Researcher: The target is a competence protein from Heyndrickxia: MKYVKDYQISLTTMGIEAVYHPEYNSRIYDVNGMYYTGRTNQELLDQACELRCTDYNGRINAVRKAFSYDKKTPLVICPIEMIYAIPTKSPKDYDCKWIFPDHIEKLLRKAKHPQILFKNGLTMEINCSYNTFKKQQERARNSLIHFFILVRERSTYRIK

The starting design is a 77-residue minibinder: SERERLLRIILRAAREAGLTLPPHVVDFIARLMREAAGDAVDDDRFAEALARKLARQYRNDPNVRRFIDREAAEAAQ

A model of the two together, with the target as the first chain:
């Protein structure tokens, strides 16, 4: 497991969660392995949005408005790059985890909370029920598709 | 005892941060440190650094404070 001071969320990011450590704030599940960083989950997510000329709140509010979602609203970081994430709990909860659904191979049912198996073989425990997570996957996919279509339609119109 | 050592470390970190924590919150933080960091908290320098960070987060971040207060109350039942 490796420390990365300036980790940036990308297409290889699979999941992020808080860690209780004097120096580290987040543990990162990446296609290339597991990392720690001094940045919090919220700092990582907001930076990813800022690199796409927006911020965390702007992306969340757009999804809320389009779908009348409220709690646990999915985050669409970039619809063109297909980077989007779902929270397992309220983002205000310190132990809220963020999962990037395109990397999920399957959900493993467990007694209380499911475990995610990622396509690269890494596993991550999540802290919400199986049914809650399945609903979150559906909401996130709907959000991504909606904004992907909007961008494509507006780009095609401007070409004319 | 090892529990008494962690409680003393946490109380000192809370005092340094200007906090007066209820006993059930101190107990929860000690359990959280053990569960999250395992044997690393046997090192005094590590445990003191982690306790100071948690105390400052509790003081400065309402979301951390709300989370810890909720979890500590549930654990005390």
């Amino acid at each position: 497991m490796k420390y990365v001071k300036d980790y940036q969320i990308s297409l290889t990011t699979m999941g992020i969660e808080a860690v209780y450590h004097p120096e580290y704030n987040s543990r990162i599940y990446d296609v290339n392995g597991m990392y720690y960083t001094g940045r919090t989950n919220q700092e990582l997510l907001d930076q990813a949005c800022e690199l796409r000329c927006t911020d965390y709140n702007g992306r969340i509010n757009a999804v809320r408005k389009a779908f009348s979602y409220d709690k646990k609203t999915p985050l669409v970081i970039c619809p063109i790059e297909m980077i989007y994430a779902i929270p397992t709990k309220s983002p205000k909860d310190y132990d809220c985890k963020w999962i990037f659904p395109d990397h999920i191979e399957k959900l493993l049912r467990k007694a209380k909370h499911p475990q995610i198996l990622f396509k690269n073989g890494l596993t991550m425990e999540i802290n919400c029920s199986y049914n809650t997570f399945k609903k979150q996957q559906e909401r996130a996919r709907n959000s991504l598709i909606h904004f992907f279509i909007l961008v494509r339609e507006r780009s095609t119109y401007r070409i004319k | 005892s090892e529990r008494e050592r962690l409680l003393r470390i946490i109380l000192r970190a809370a005092r340094e941060a200007g906090l007066t924590l209820p006993p059930h919150v101190v107990d929860f933080i000690a359990r959280l440190m053990r569960e999250a960091a395992g044997d690393a908290v046997d090192d005094d320098r590590f445990a003191e650094a982690l306790a100071r960070k948690l105390a400052r987060q509790y003081r400065n971040d309402p979301n951390v404070r709300r989370f810890i207060d909720r979890e500590a109350a549930e654990a005390a039942q």

Where do they meet?

Modeller: Mostly on target loops, at Y20 to Y24 and around K89, K92, Y94 and D95, plus strand residue N25. Binder helix 2 touches Y20, helix 3 covers H21 and P22 and reaches N25, and helix 4 faces the Y94 region. All structures and binding effects here are computed estimates, untested by experiment.

Researcher: How does the first round, L54R/V64A in the binder, fare?

Modeller: It scores below the start. L54 grazes target Y20 and V64 rests against target Y94, but the variant has no reliable placement. Losing nonpolar surface near those rings may be the cost.

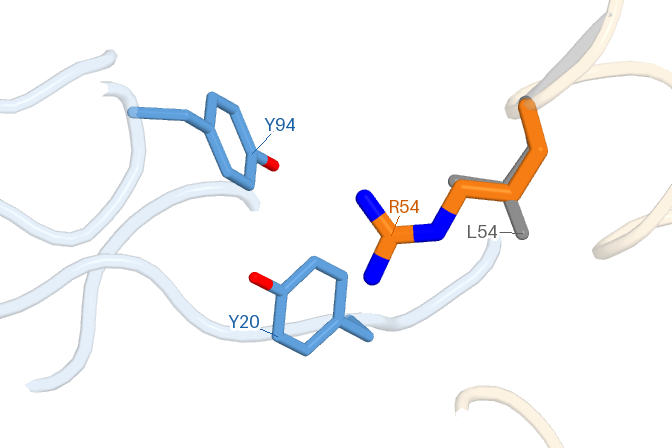
L54R overlaid on the earlier pose near target Y20 and Y94, with the old side chain gray, the new orange and target residues blue. Throughout, dashed lines are the polar contacts of just the one model drawn; the discussion ignores those that don't recur across predictions.

Researcher: And N63Y/F67L, on helix 4?

Modeller: That also scores below the start. N63 originally touches target K92, while F67 covers target Y94 and D95. The new pose is uncertain, and neither replacement can be blamed separately.

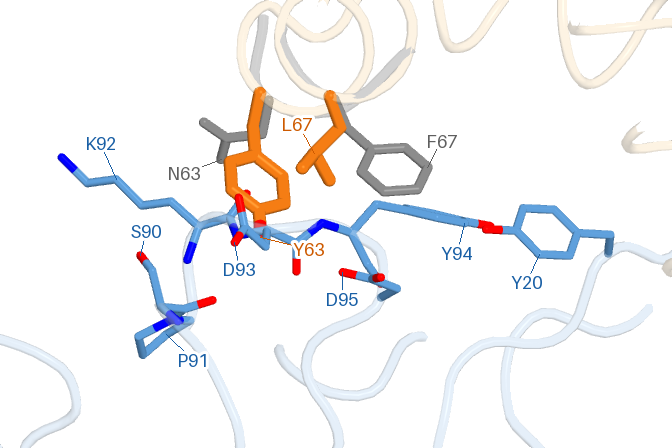
N63Y/F67L overlaid on the earlier pose near target K92, Y94 and D95.

Researcher: What about V64I/F67Y?

Modeller: It scores about level, so the start remains the incumbent. I64 still meets target Y94, and Y67 adds contact with target D93 and a hydrogen bond to D95. N63 loses target K92, perhaps offsetting those gains.

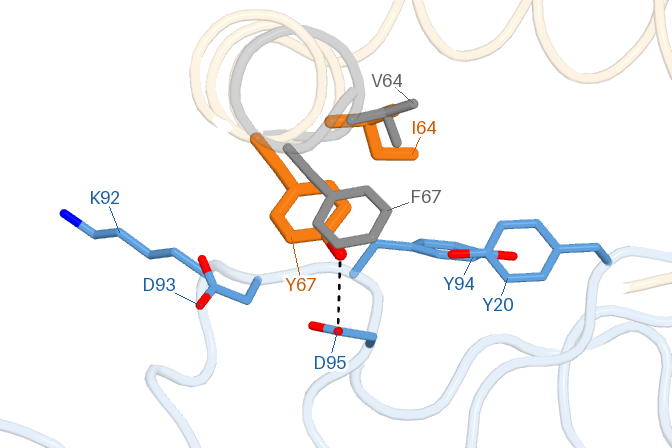
V64I/F67Y beside target D93, Y94 and D95.

Researcher: What does K53R do on helix 3?

Modeller: It scores below the incumbent. The lysine lies against target P22 and hydrogen-bonds to N25 and the backbone of H21 and Y24. Arginine keeps the charge but yields no dependable pose, suggesting that its broader tip fits this cluster poorly.

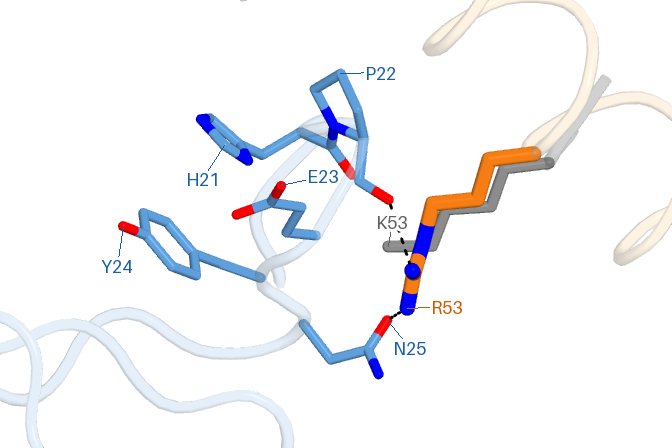
K53R beside target H21 through N25.

Researcher: And N63S/D69L, on helix 4?

Modeller: This pair scores above the start and becomes the incumbent. S63 only brushes target K92 and Y94, and position 69 has no stable target contact before or after. Binder R70 gains a salt bridge to target D95, which may help, though neither replacement can claim it alone.

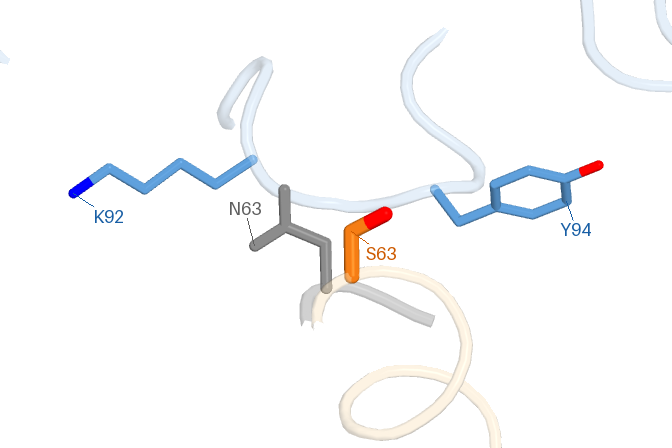
N63S beside target K92 and Y94.

Researcher: How about F46Y, on helix 3?

Modeller: It scores above the incumbent and is carried forward. The ring keeps target P22 but leaves H21, while binder Q57 gains hydrogen bonds to target N25 and Y94. The hydroxyl's benefit may therefore be indirect.

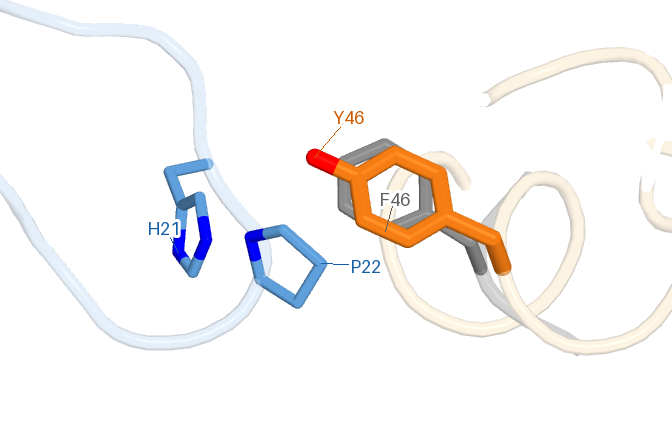
F46Y beside target H21 and P22.

Researcher: What comes of A49S/R66K?

Modeller: It scores far below the incumbent. A49 sits against target P22, and R66 skims target K92. A polar serine may suit the proline ring poorly, but the variant's placement is too uncertain to tell.

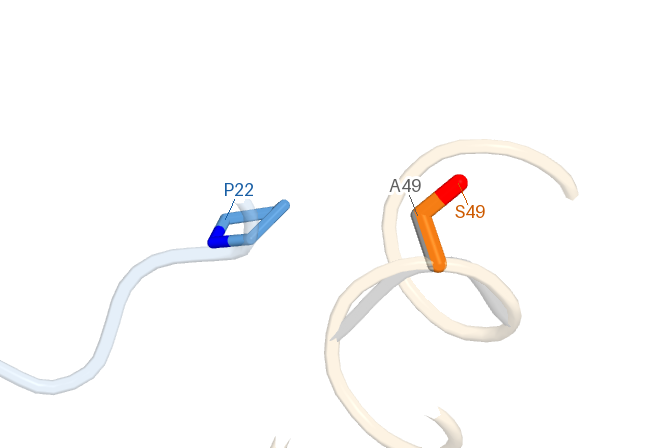
A49S overlaid on the earlier pose near target P22.

Researcher: And Y46F/K53H?

Modeller: This round scores far below the incumbent too, with no trustworthy pose. It undoes the favorable tyrosine at target P22, and histidine is probably too short to reproduce the hydrogen bonds of K53.

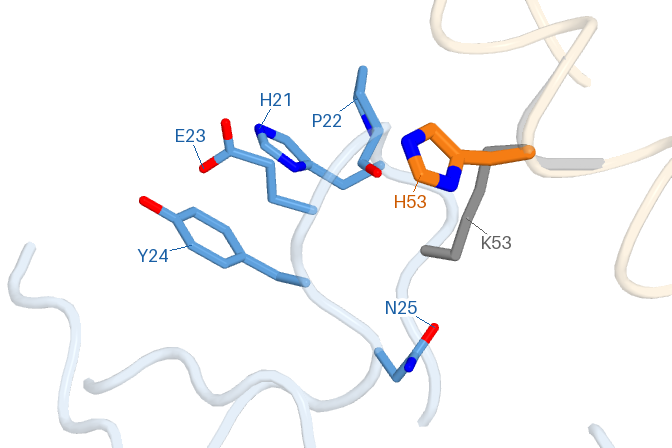
K53H overlaid on the earlier pose near target H21 through N25.

Researcher: What happens with L50F, on helix 3?

Modeller: The variant scores far below the incumbent. Leucine nestles against target H21 and P22, whereas phenylalanine leaves the pose unresolved. The larger ring may crowd this version of the interface.

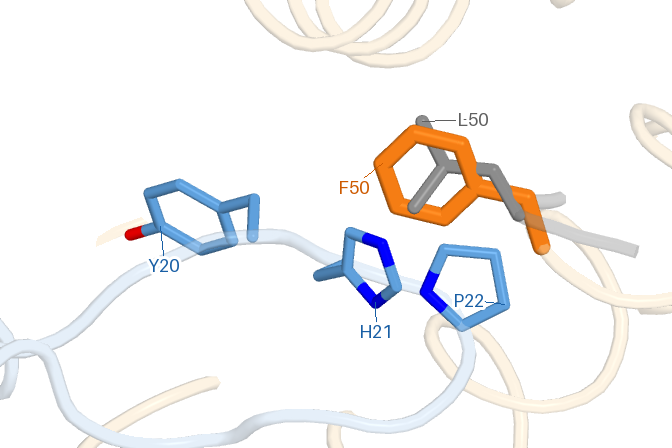
L50F beside target Y20, H21 and P22.

Researcher: How does L54F/F67R do?

Modeller: It scores far below the incumbent, where L54 grazes target Y20 and F67 contacts target Y20, Y94 and D95. Extra bulk and charge might disturb that aromatic patch, but no reliable pose shows how.

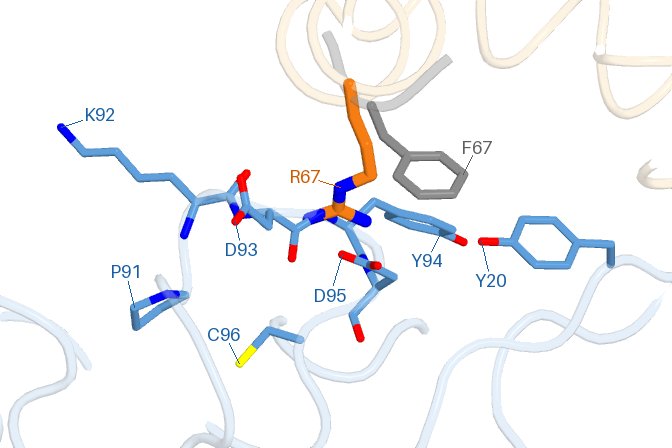
F67R overlaid on the earlier pose near target Y20, Y94 and D95.

Researcher: And L32D/Y46F, on helices 2 and 3?

Modeller: That scores far below the incumbent. F46 regains target H21, but binder Q57 loses its hydrogen bonds. D32 still touches target Y20, and putting a carboxylate where leucine met that ring probably adds to the cost of the reversal.

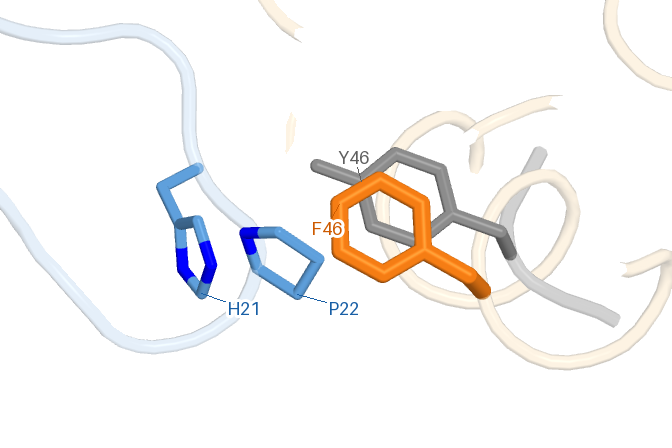
Y46F beside target H21 and P22.

Researcher: What about L50F/F67H?

Modeller: It scores far above the incumbent and takes its place. F50 reaches target Y20 as well as H21 and P22. H67 keeps the old ring's contacts and adds a hydrogen bond to Y20. Binder L54 and I68 also settle against Y20, and S63 against target Y94, although A36 loses Y20, A49 loosens from P22 and Q57 loses its bond to target N25.

Since L50F alone scores far lower, the smaller, polar histidine may permit an arrangement that accommodates F50. F67H is not tested alone, so the gain belongs to the pair.

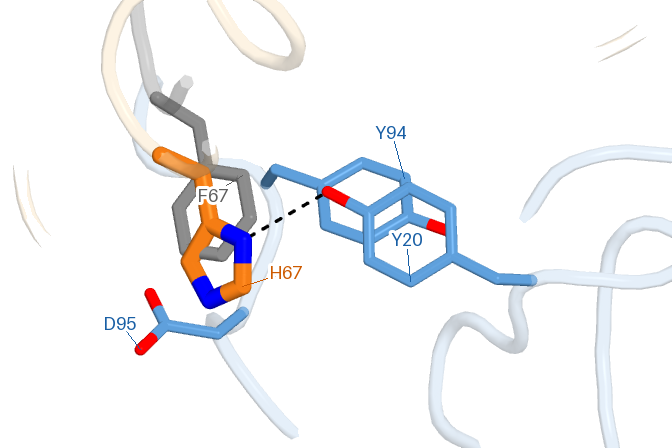
F67H beside target Y20, Y94 and D95.

Researcher: How does F50D/H67N fare?

Modeller: It scores far below the new incumbent and cannot be placed reliably. Both replacements remove rings that contact target Y20, and short polar side chains probably cannot cover the same surface.

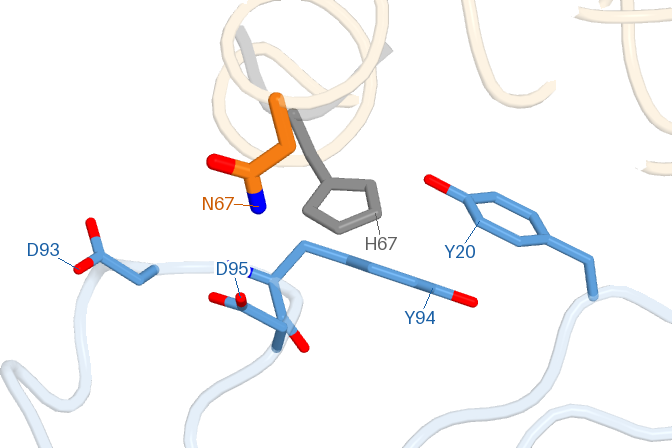
H67N overlaid on the earlier pose near target Y20, Y94 and D95.

Researcher: And A49G/F50Q?

Modeller: This pair scores far below the incumbent, its pose unclear. Glycine removes a light touch on target P22 and may loosen helix 3, while glutamine gives up the aromatic face against target Y20, H21 and P22.

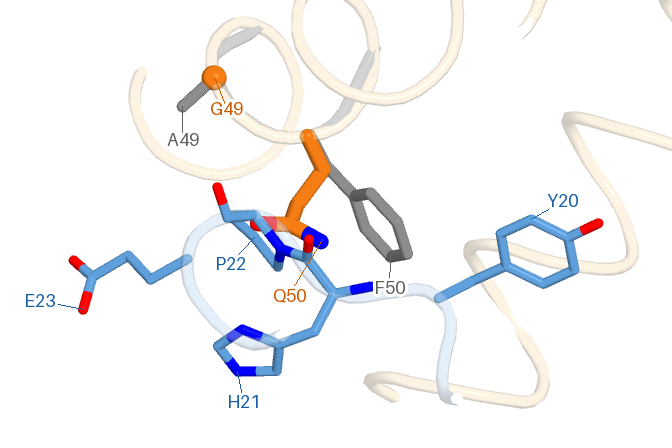
A49G/F50Q overlaid on the earlier pose near target Y20 through E23.

Researcher: What does V64M do?

Modeller: It scores below the incumbent. Methionine keeps target Y94 and extends to Y20, and binder Q57 gains a hydrogen bond to Y94. However, H67 loses both its contact and its hydrogen bond with Y20, suggesting that the longer side chain displaces a more useful partner.

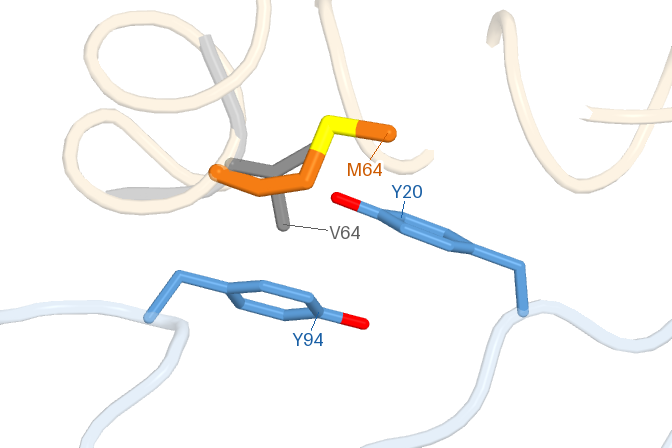
V64M beside target Y20 and Y94.

Researcher: And L32I/H67L?

Modeller: It scores far below the incumbent, without a dependable pose. L32 and H67 both meet target Y20. Leucine cannot supply the histidine's hydrogen bond, though the altered branching at 32 may also matter.

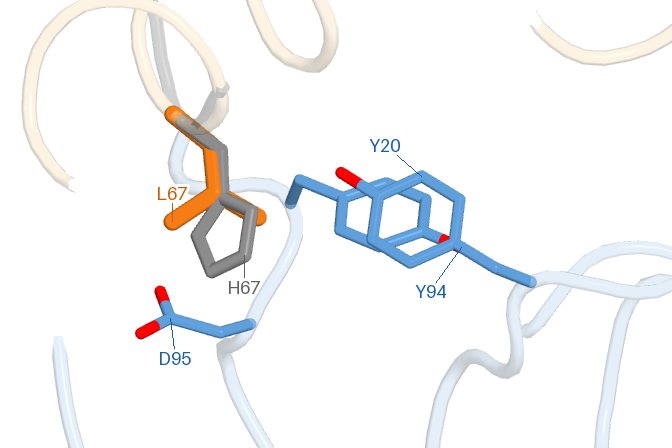
H67L overlaid on the earlier pose near target Y20, Y94 and D95.

Researcher: Which design is best overall?

Modeller: The round 12 design, carrying F46Y/L50F/N63S/F67H/D69L, scores far above the start and has a confidently predicted interface. Its sequence is: SERERLLRIILRAAREAGLTLPPHVVDFIARLMREAAGDAVDDDRYAEAFARKLARQYRNDPSVRRHILREAAEAAQ

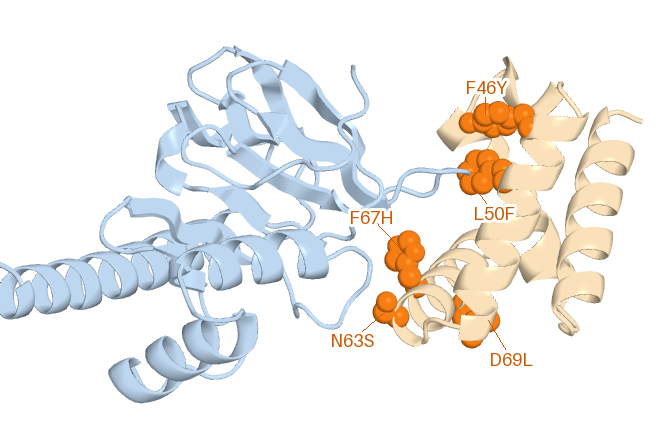
The final complex, with the target pale blue, the binder pale orange and side chains that differ from the start as orange spheres.

Researcher: What does this target want from a binder?

Modeller: The predictions favor surrounding target Y20 with nonpolar side chains, here L32, F50, L54 and I68, plus a hydrogen-bonding histidine at 67. Phenylalanine at 50 is favored only alongside that histidine. They also favor tyrosine at 46 against target P22, and lysine at 53 to bond with target N25 and the neighboring backbone. On helix 4, compact S63 and V64 meet target Y94, R66 bonds to the backbone of target K92, and R70 pairs with target D95 despite the like charge of nearby K89.

They disfavor arginine at 53 and methionine at 64. On the weaker evidence of paired replacements, they also argue against acidic residues at 32 or 50, replacing A49, and exchanging H67 for asparagine or leucine.